# Mutating a helical minibinder against a PIN-family toxin component

A lone arginine stood out among the acidic and hydrophobic side chains of the binding site. The target was a bacterial protein annotated as a putative toxin-antitoxin system toxin component of the PIN family, and the binder was a 63-residue minibinder. All structures and binding outcomes here were computed, and none was measured.

Target sequence: MAKERVILDVNVWISGLLWTGTPNRLIQAAEDGDLTLVTTPAIVEEIRGAFARPKFAARITALNTSMGELMESLLSIVEVIQDPRIEAVISQDPDDDKILACAVAAGAGSIVSGDHHLLALKRYSGIPIVTPKQFWDAWAKRPE

Starting binder: QRRARRLIRALIAKRRALVREYFQVIESSPDPEERRAKLFDIIQPIRAVRREIRRAMREARRQ

In silico complex, binder last:
């Protein structure tokens, strides 16, 4: 029984690590070993850079944590693959291109995003692009 | 039980060392391609160490 391989976009990672909700439930499921979150070093760097933004400082303080502890949590959960080569512009946003390329290289079953640009694609290379809620609702009904 | 606690502490220290190395590479490696190659080698084993910690904790709880 193979574990589902899932790509989270950067904002889903941030939301899941800083707030309760469906993104956090996905991270917890991966922590429990029920699914596999796959990423690349480039995406990890982007997540780290996002945590440094001033808009998250108050929330990090409120959680009594640090960027170091948040990154340790993320690094302890993810399966990492090498950054795939992006030979051509896939979308209008280079950050979206990293997510799409990772999904193909990882053999992912799903891409989870709240970004309307990614969601508008609906699928990429046969891989569905869904919101955290859409993924979780389908995930909760899966046969064991 | 003394051995289980020693093993868990060693694994936690190993994970912390890898995370520390992650941040050191970010600070010391300005070339993005070279940096990302180094990070791949550091990040890849961290998940395995975490699984070992969880296994060791489960086995310690059974004793």
């Amino acid at each position: 029984m193979a574990k589902e391989r899932v790509i989270l976009d950067v904002n889903v990672w941030i939301s899941g690590l800083l707030w309760t909700g469906t993104p956090n439930r996905l991270i917890q499921a991966a922590e429990d070993g029920d699914l596999t979150l796959v990423t690349t070093p480039a995406i990890v760097e982007e997540i780290r850079g996002a945590f440094a933004r001033p808009k998250f400082a108050a929330r990090i303080t409120a959680l009594n944590t640090s960027m170091g502890e948040l990154m340790e949590s993320l690094l302890s959960i993810v399966e990492v693959i090498q950054d795939p080569r992006i030979e051509a512009v896939i979308s209008q946003d280079p950050d979206d291109d990293k997510i799409l390329a990772c999904a193909v290289a990882a053999g992912a079953g799903s891409i989870v995003s709240g970004d309307h640009h990614l969601l508008a694609l609906k699928r990429y290379s046969g891989i569905p692009i869904v919101t955290p809620k859409q993924f979780w609702d389908a995930w909760a009904k899966r046969p064991e | 039980q003394r051995r289980a606690r020693r093993l868990i502490r060693a694994l936690i220290a190993k994970r912390r060392a890898l995370v520390r190395e992650y941040f050191q590479v970010i600070e010391s490696s300005p070339d993005p391609e070279e940096r990302r190659a180094k990070l791949f080698d550091i990040i890849q084993p961290i998940r395995a160490v975490r699984r070992e910690i969880r296994r060791a904790m489960r086995e310690a709880r059974r004793q």

The binder's first helix lay against target R48, M71 and E72. Its second ran from target E45, past L75 and V80, to E31. Every mutation was made in the binder and compared with the current lead, initially the starting design.

## Trial 1: R50L

R50L was predicted to be highly damaging. On the second helix, binder R50 had hydrogen-bonded to the backbone of target E31 and rested against E31 and S76. The variant had no reliable pose, perhaps because leucine cannot supply that bond.

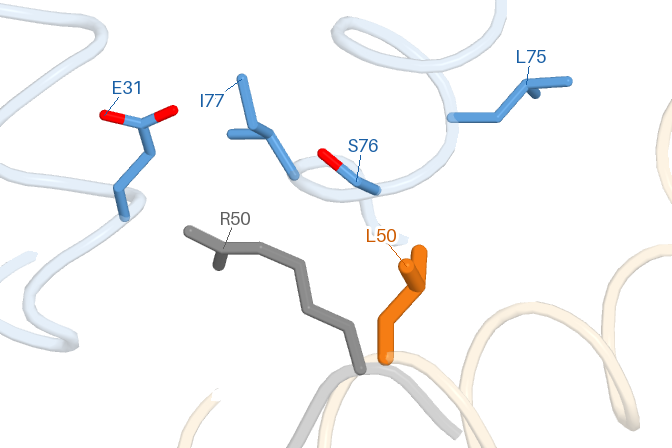
R50L near target E31 and S76, with the old side chain gray, the new one orange and target residues blue. Each close-up shows one of several predicted models, with close polar atoms joined by dashes; the text follows the consensus of the predictions, so the two can differ.

## Trial 2: I26E/R35E/R36Y/R50E

I26E/R35E/R36Y/R50E ranked far worse and could not be placed with confidence. Binder I26 had touched target R48, while R35 and R36 had formed salt bridges with target E45. Glutamates at 35 and 50 would face target E45 and E31, so repulsion was a plausible cause.

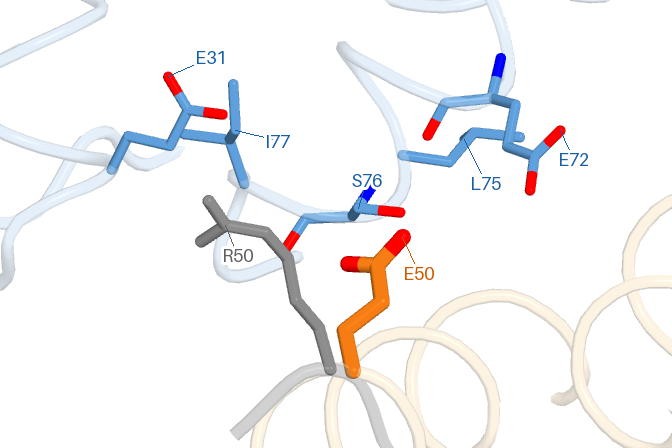
R50E near target E31 and S76, overlaid on the earlier pose.

## Trial 3: I26F/F40H/I46A/R47H

Predicted binding was much weaker with I26F/F40H/I46A/R47H, and the pose was uncertain. Binder F40 had covered target V80, I81 and Q82, I46 had met L75 and S76, and R47 had hydrogen-bonded to the I77 backbone. The replacements offered less hydrophobic surface or reach, but their effects could not be separated.

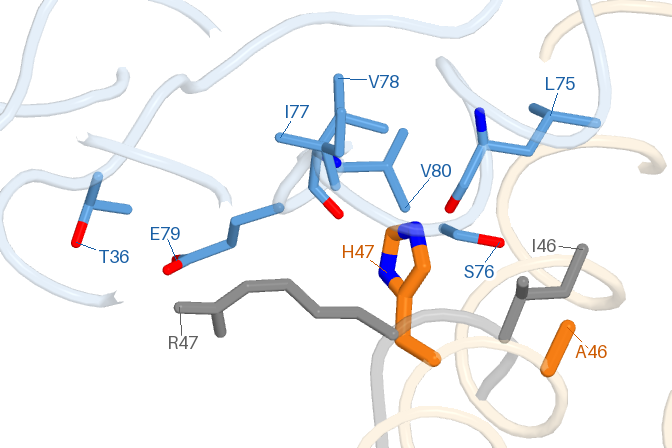
R47H and I46A near target L75, S76 and I77, overlaid on the earlier pose.

## Trial 4: I43V

I43V was predicted to be tolerated, without displacing the lead. Binder I43 had sat against target L75 and V80, and the shorter valine kept only V80. A new hydrogen bond from binder Q44 to the V80 backbone may have compensated.

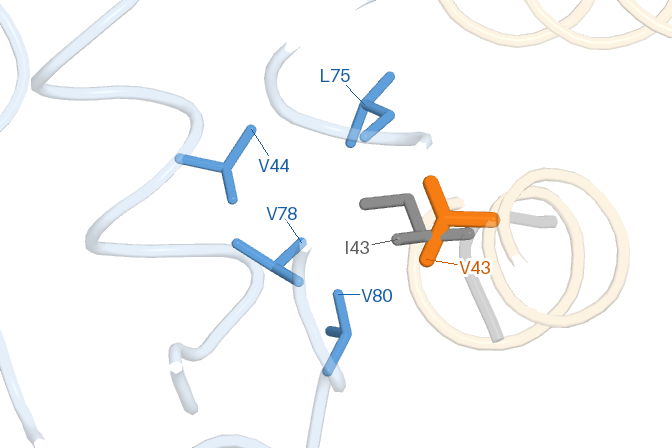
I43V beside target L75 and V80.

## Trial 5: F23A

F23A ranked far worse. The first-helix ring had lain across target R48, G68 and M71, and no dependable pose remained without it. Glycine leaves room for a large neighbor, and alanine was probably too small to fill it.

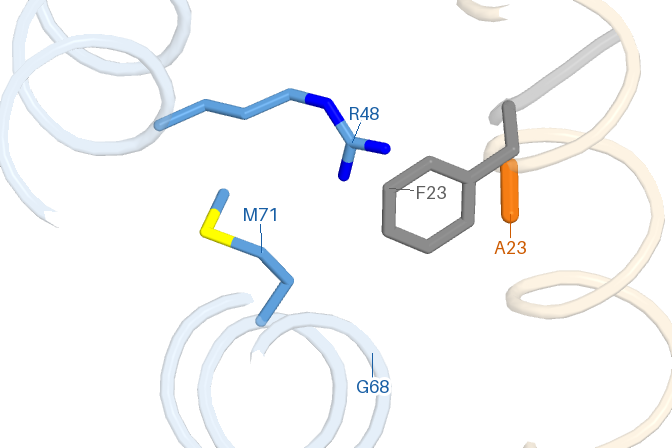
F23A opposite target R48, G68 and M71.

## Trial 6: Y22F

Y22F was predicted to be strongly advantageous and became the current lead. Phenylalanine kept tyrosine's contacts with target V44, M71 and L75, though not R48 in this model. Binder F23 also gained target M67, and I43 gained V44. The hydroxyl had probably been costly to bury among these nonpolar side chains.

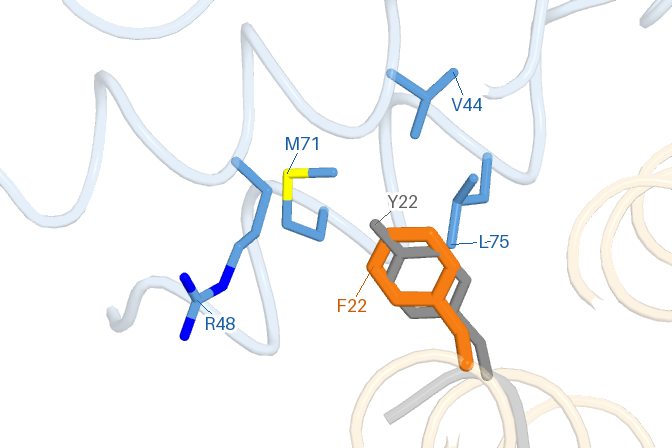
Y22F among target V44, R48, M71 and L75.

## Trial 7: I43F

I43F made predicted binding much weaker. The ring retained target V44, L75 and V80 and added P41, but binder I46 lost target S76 and binder R50 lost E31. The extra bulk may have nudged the second helix out of place.

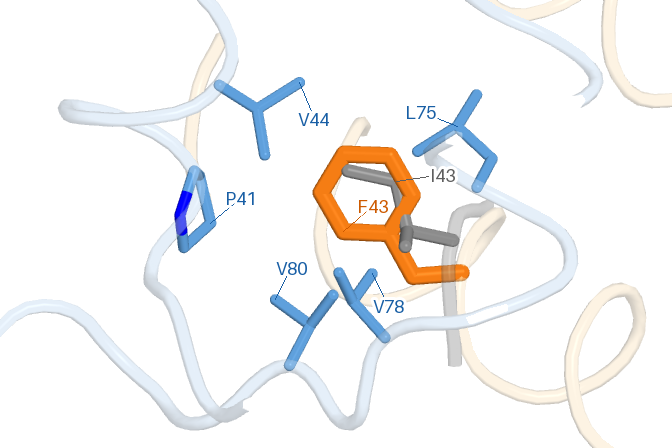
I43F among target P41, V44, L75 and V80.

## Trial 8: V19G/F22Y/Q44R/I46V

V19G/F22Y/Q44R/I46V ranked far below the lead, with no trustworthy pose. It restored the less favorable hydroxyl at 22 and removed the side chain of binder V19, which had rested on target E72. Glycine may also have loosened the first helix.

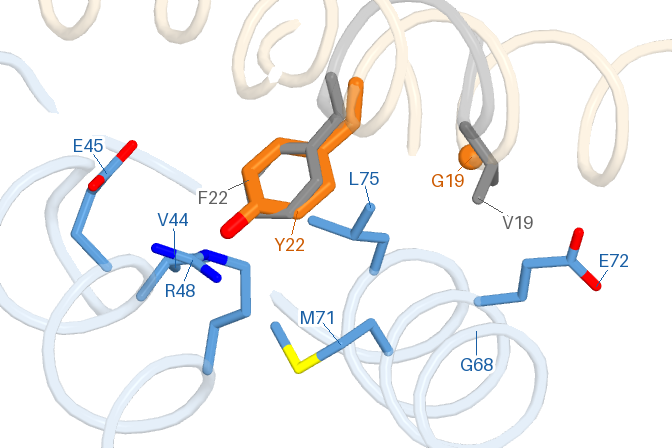
F22Y and V19G near target M71, E72 and L75.

## Trial 9: F23I/L39A/I43E/Q44Y

F23I/L39A/I43E/Q44Y was predicted to be severely damaging, leaving the binder's placement unclear. It removed the ring at 23 and shortened binder L39, which had leaned on target E45. It also aimed a carboxylate at target V44, L75 and V80, probably a poor setting for a charge.

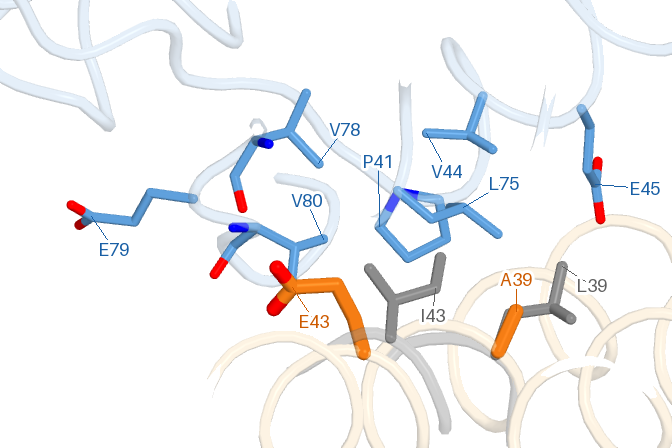
I43E and L39A near target V44, E45 and L75, overlaid on the earlier pose.

## Trial 10: F40D

With F40D, predicted binding was far weaker. Aspartate traded the ring's packing along target V80, I81 and Q82 for a hydrogen bond to Q82. The pose shifted, and binder F22 lost target M71 while F23 lost M67. The ring had apparently helped seat the whole binder.

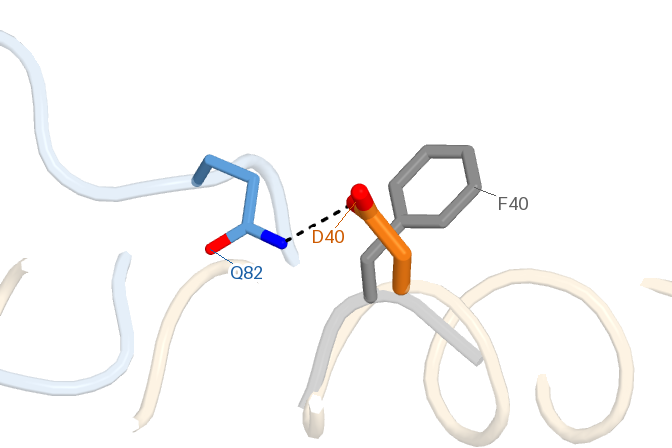
F40D beside target Q82, with the old binder overlaid on the new pose.

## Trial 11: F40Y/I46V/R50H/R54K

F40Y/I46V/R50H/R54K ranked better and became the current lead, alongside the retained Y22F. Binder Y40 preserved the packing on target V80, I81 and Q82, while V46 kept L75 but lost S76. Binder H50 hydrogen-bonded to target E31. Binder K54 kept arginine's bond to the E31 backbone and added packing and a salt bridge. Closer engagement of E31 may have helped, but no mutation was isolated.

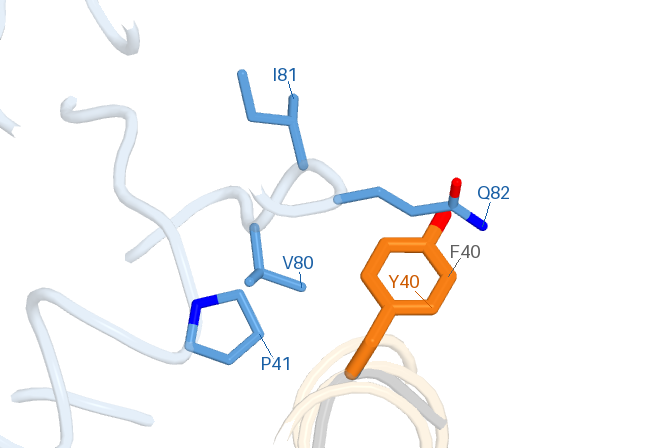
F40Y alongside target V80, I81 and Q82.

## Trial 12: R15E/Y40A/I43E/R47Y

R15E/Y40A/I43E/R47Y ranked much worse and yielded no credible pose. Binder R15 had formed a salt bridge with target E72, which glutamate would be expected to repel. The missing ring at 40, the charge at 43 and the replacement of R47 could all have contributed.

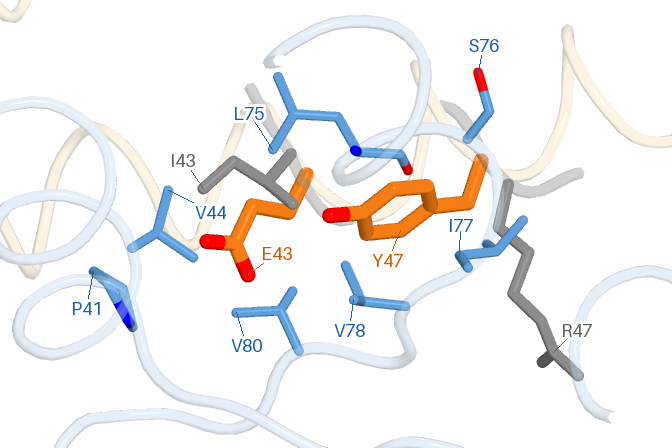
R47Y and I43E near target L75, I77 and V80, overlaid on the earlier pose.

## Trial 13: R15F/V19I/F23I/R47K

Predicted binding weakened sharply with R15F/V19I/F23I/R47K. Binder F15 and I19 met target S76 and L75 instead of E72, and I23 only grazed the target. Binder K47 lost arginine's bond to the target I77 backbone. A new salt bridge from binder R16 to target E72 apparently did not offset these losses.

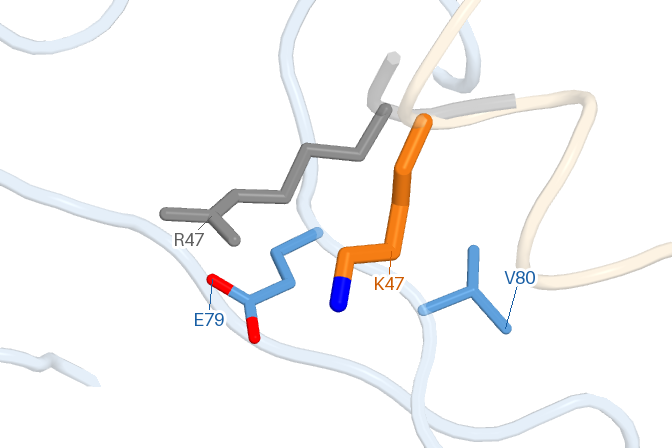
R47K near target E79 and V80, with the old binder overlaid on the new pose.

## Trial 14: R15E/R36F/I43P/H50L

R15E/R36F/I43P/H50L was predicted to be very damaging, and no pose was convincing. It removed side chains that had made polar bonds to target E72, E45 and E31. Proline may also have distorted the binder's second helix.

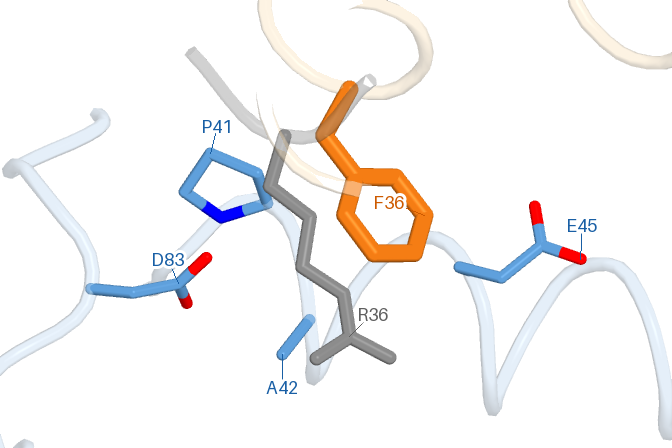
R36F near target P41, A42 and E45.

## Trial 15: I43T

I43T ranked about level with the lead, which was kept. Threonine held target L75 and V80 but lost V44, and binder Q44 again bonded to the V80 backbone. Like valine and isoleucine, threonine is compact and beta-branched, suggesting that shape mattered more here than strict hydrophobicity.

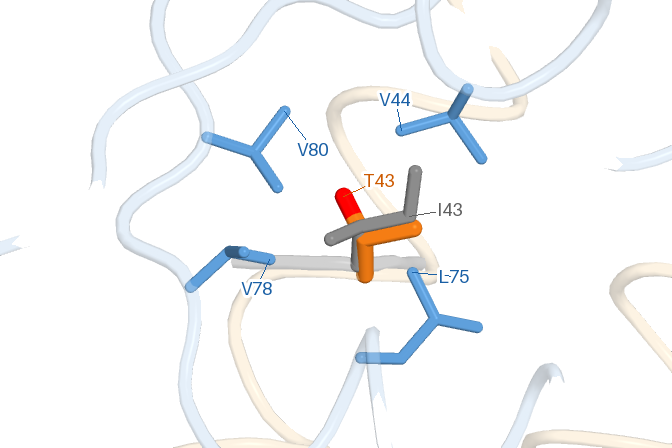
I43T near target V44, L75 and V80.

## Trial 16: V46T

V46T left predicted binding essentially unchanged and was not carried forward. Threonine, close to valine in shape, kept the contact with target L75. Binder R47 gained a salt bridge with target E79, to no evident benefit.

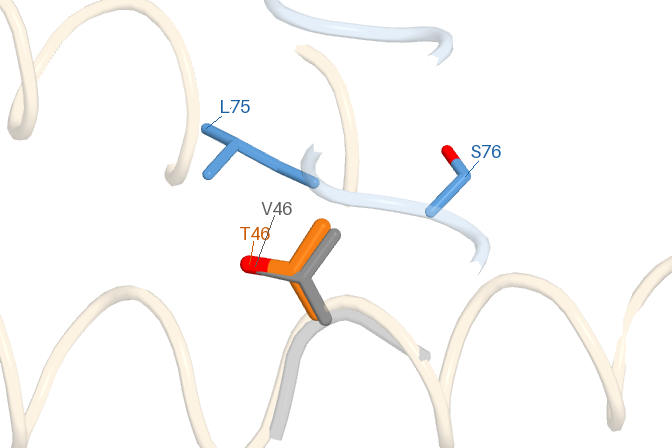
V46T beside target L75 and S76.

## Trial 17: R15E/F22I/R47W/K54H

R15E/F22I/R47W/K54H ranked far worse. Binder I22 made no persistent contact where phenylalanine had reached target V44, R48, M71 and L75. Salt bridges to target E72 and E31 disappeared, as did the one from binder R36 to E45. Binder W47 settled on target T36, V78 and E79, but this new packing seemed a poor trade.

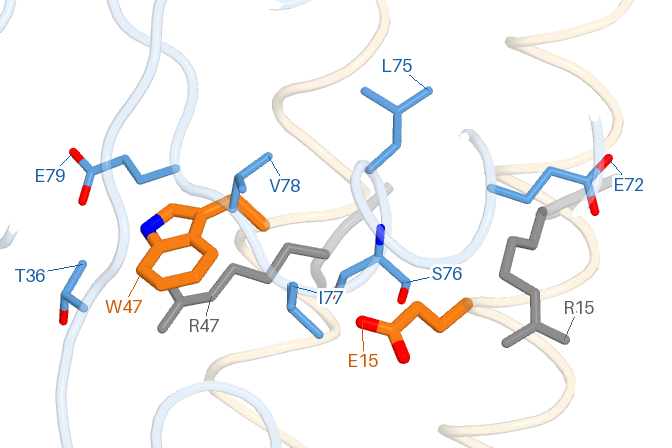
R47W and R15E near target T36, E72, V78 and E79.

## Trial 18: R15P/F23M/Q44R/R47M

Predicted binding was much weaker for R15P/F23M/Q44R/R47M, whose pose was unresolved. Proline could not pair with target E72 and may have disturbed the first helix. The methionines lacked the flat ring of binder F23 and the hydrogen-bond donors of R47.

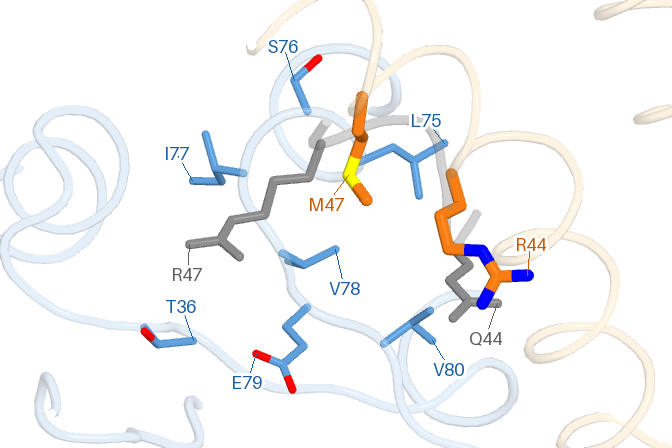
R47M and Q44R near target I77, E79 and V80, overlaid on the earlier pose.

## Trial 19: I26V/S28T/Q44K/M57Q

I26V/S28T/Q44K/M57Q was predicted to be tolerated, and the lead stayed. Binder V26 still met target R48, position 44 only brushed target V80, and 28 and 57 remained without steady contacts. Binder H50 lost its packing on target E31 with little apparent cost.

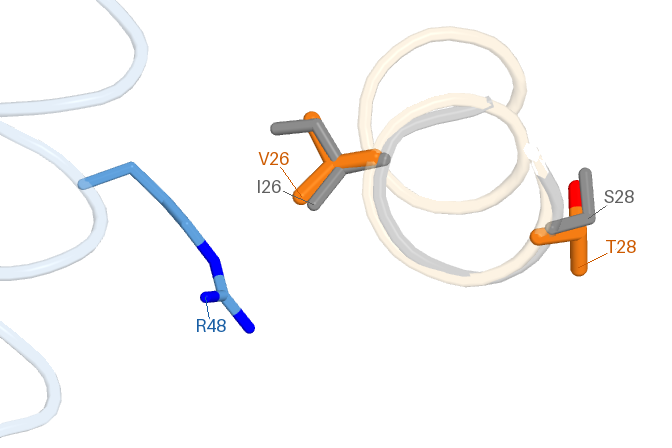
I26V and S28T, with target R48.

## What the predictions favored

The best design, from trial 11, carried Y22F/F40Y/I46V/R50H/R54K. It ranked far better than the start and had a confidently predicted interface.

Final binder: QRRARRLIRALIAKRRALVREFFQVIESSPDPEERRAKLYDIIQPVRAVHREIKRAMREARRQ

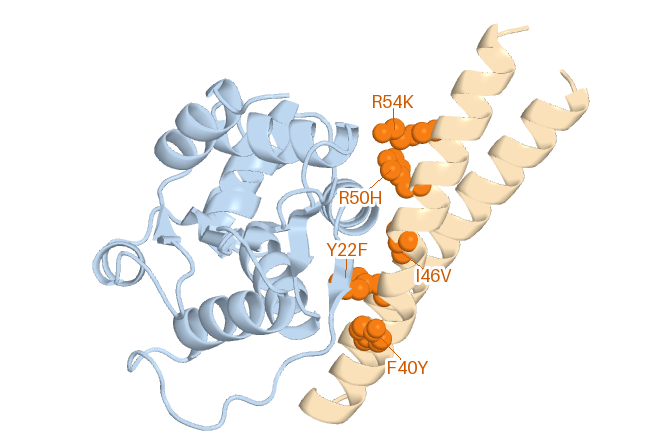
The final complex, with the target pale blue, the binder pale orange and side chains that differ from the start as orange spheres.

The predictions favored three aromatic anchors on the binder: phenylalanine rather than tyrosine at 22 against target V44, M71 and L75; phenylalanine at 23 over target R48, M67, G68 and M71; and phenylalanine or tyrosine at 40 along target V80, I81 and Q82. Compact, beta-branched side chains suited binder positions 43 and 46, near target L75.

Around this core, the best design matched target acids with basic or hydrogen-bonding binder residues: R15 with E72, R35 and R36 with E45, and H50 and K54 with E31. Binder R47 bonded to the target I77 backbone. Most of the evidence for these pairings came from combined mutations, so their individual value was less certain.

The clearest things to avoid in the binder were alanine at 23, aspartate at 40, phenylalanine at 43 and leucine at 50. Acids facing target glutamates or the hydrophobic patch, and helix-breaking glycine or proline, appeared only in combinations that ranked far worse.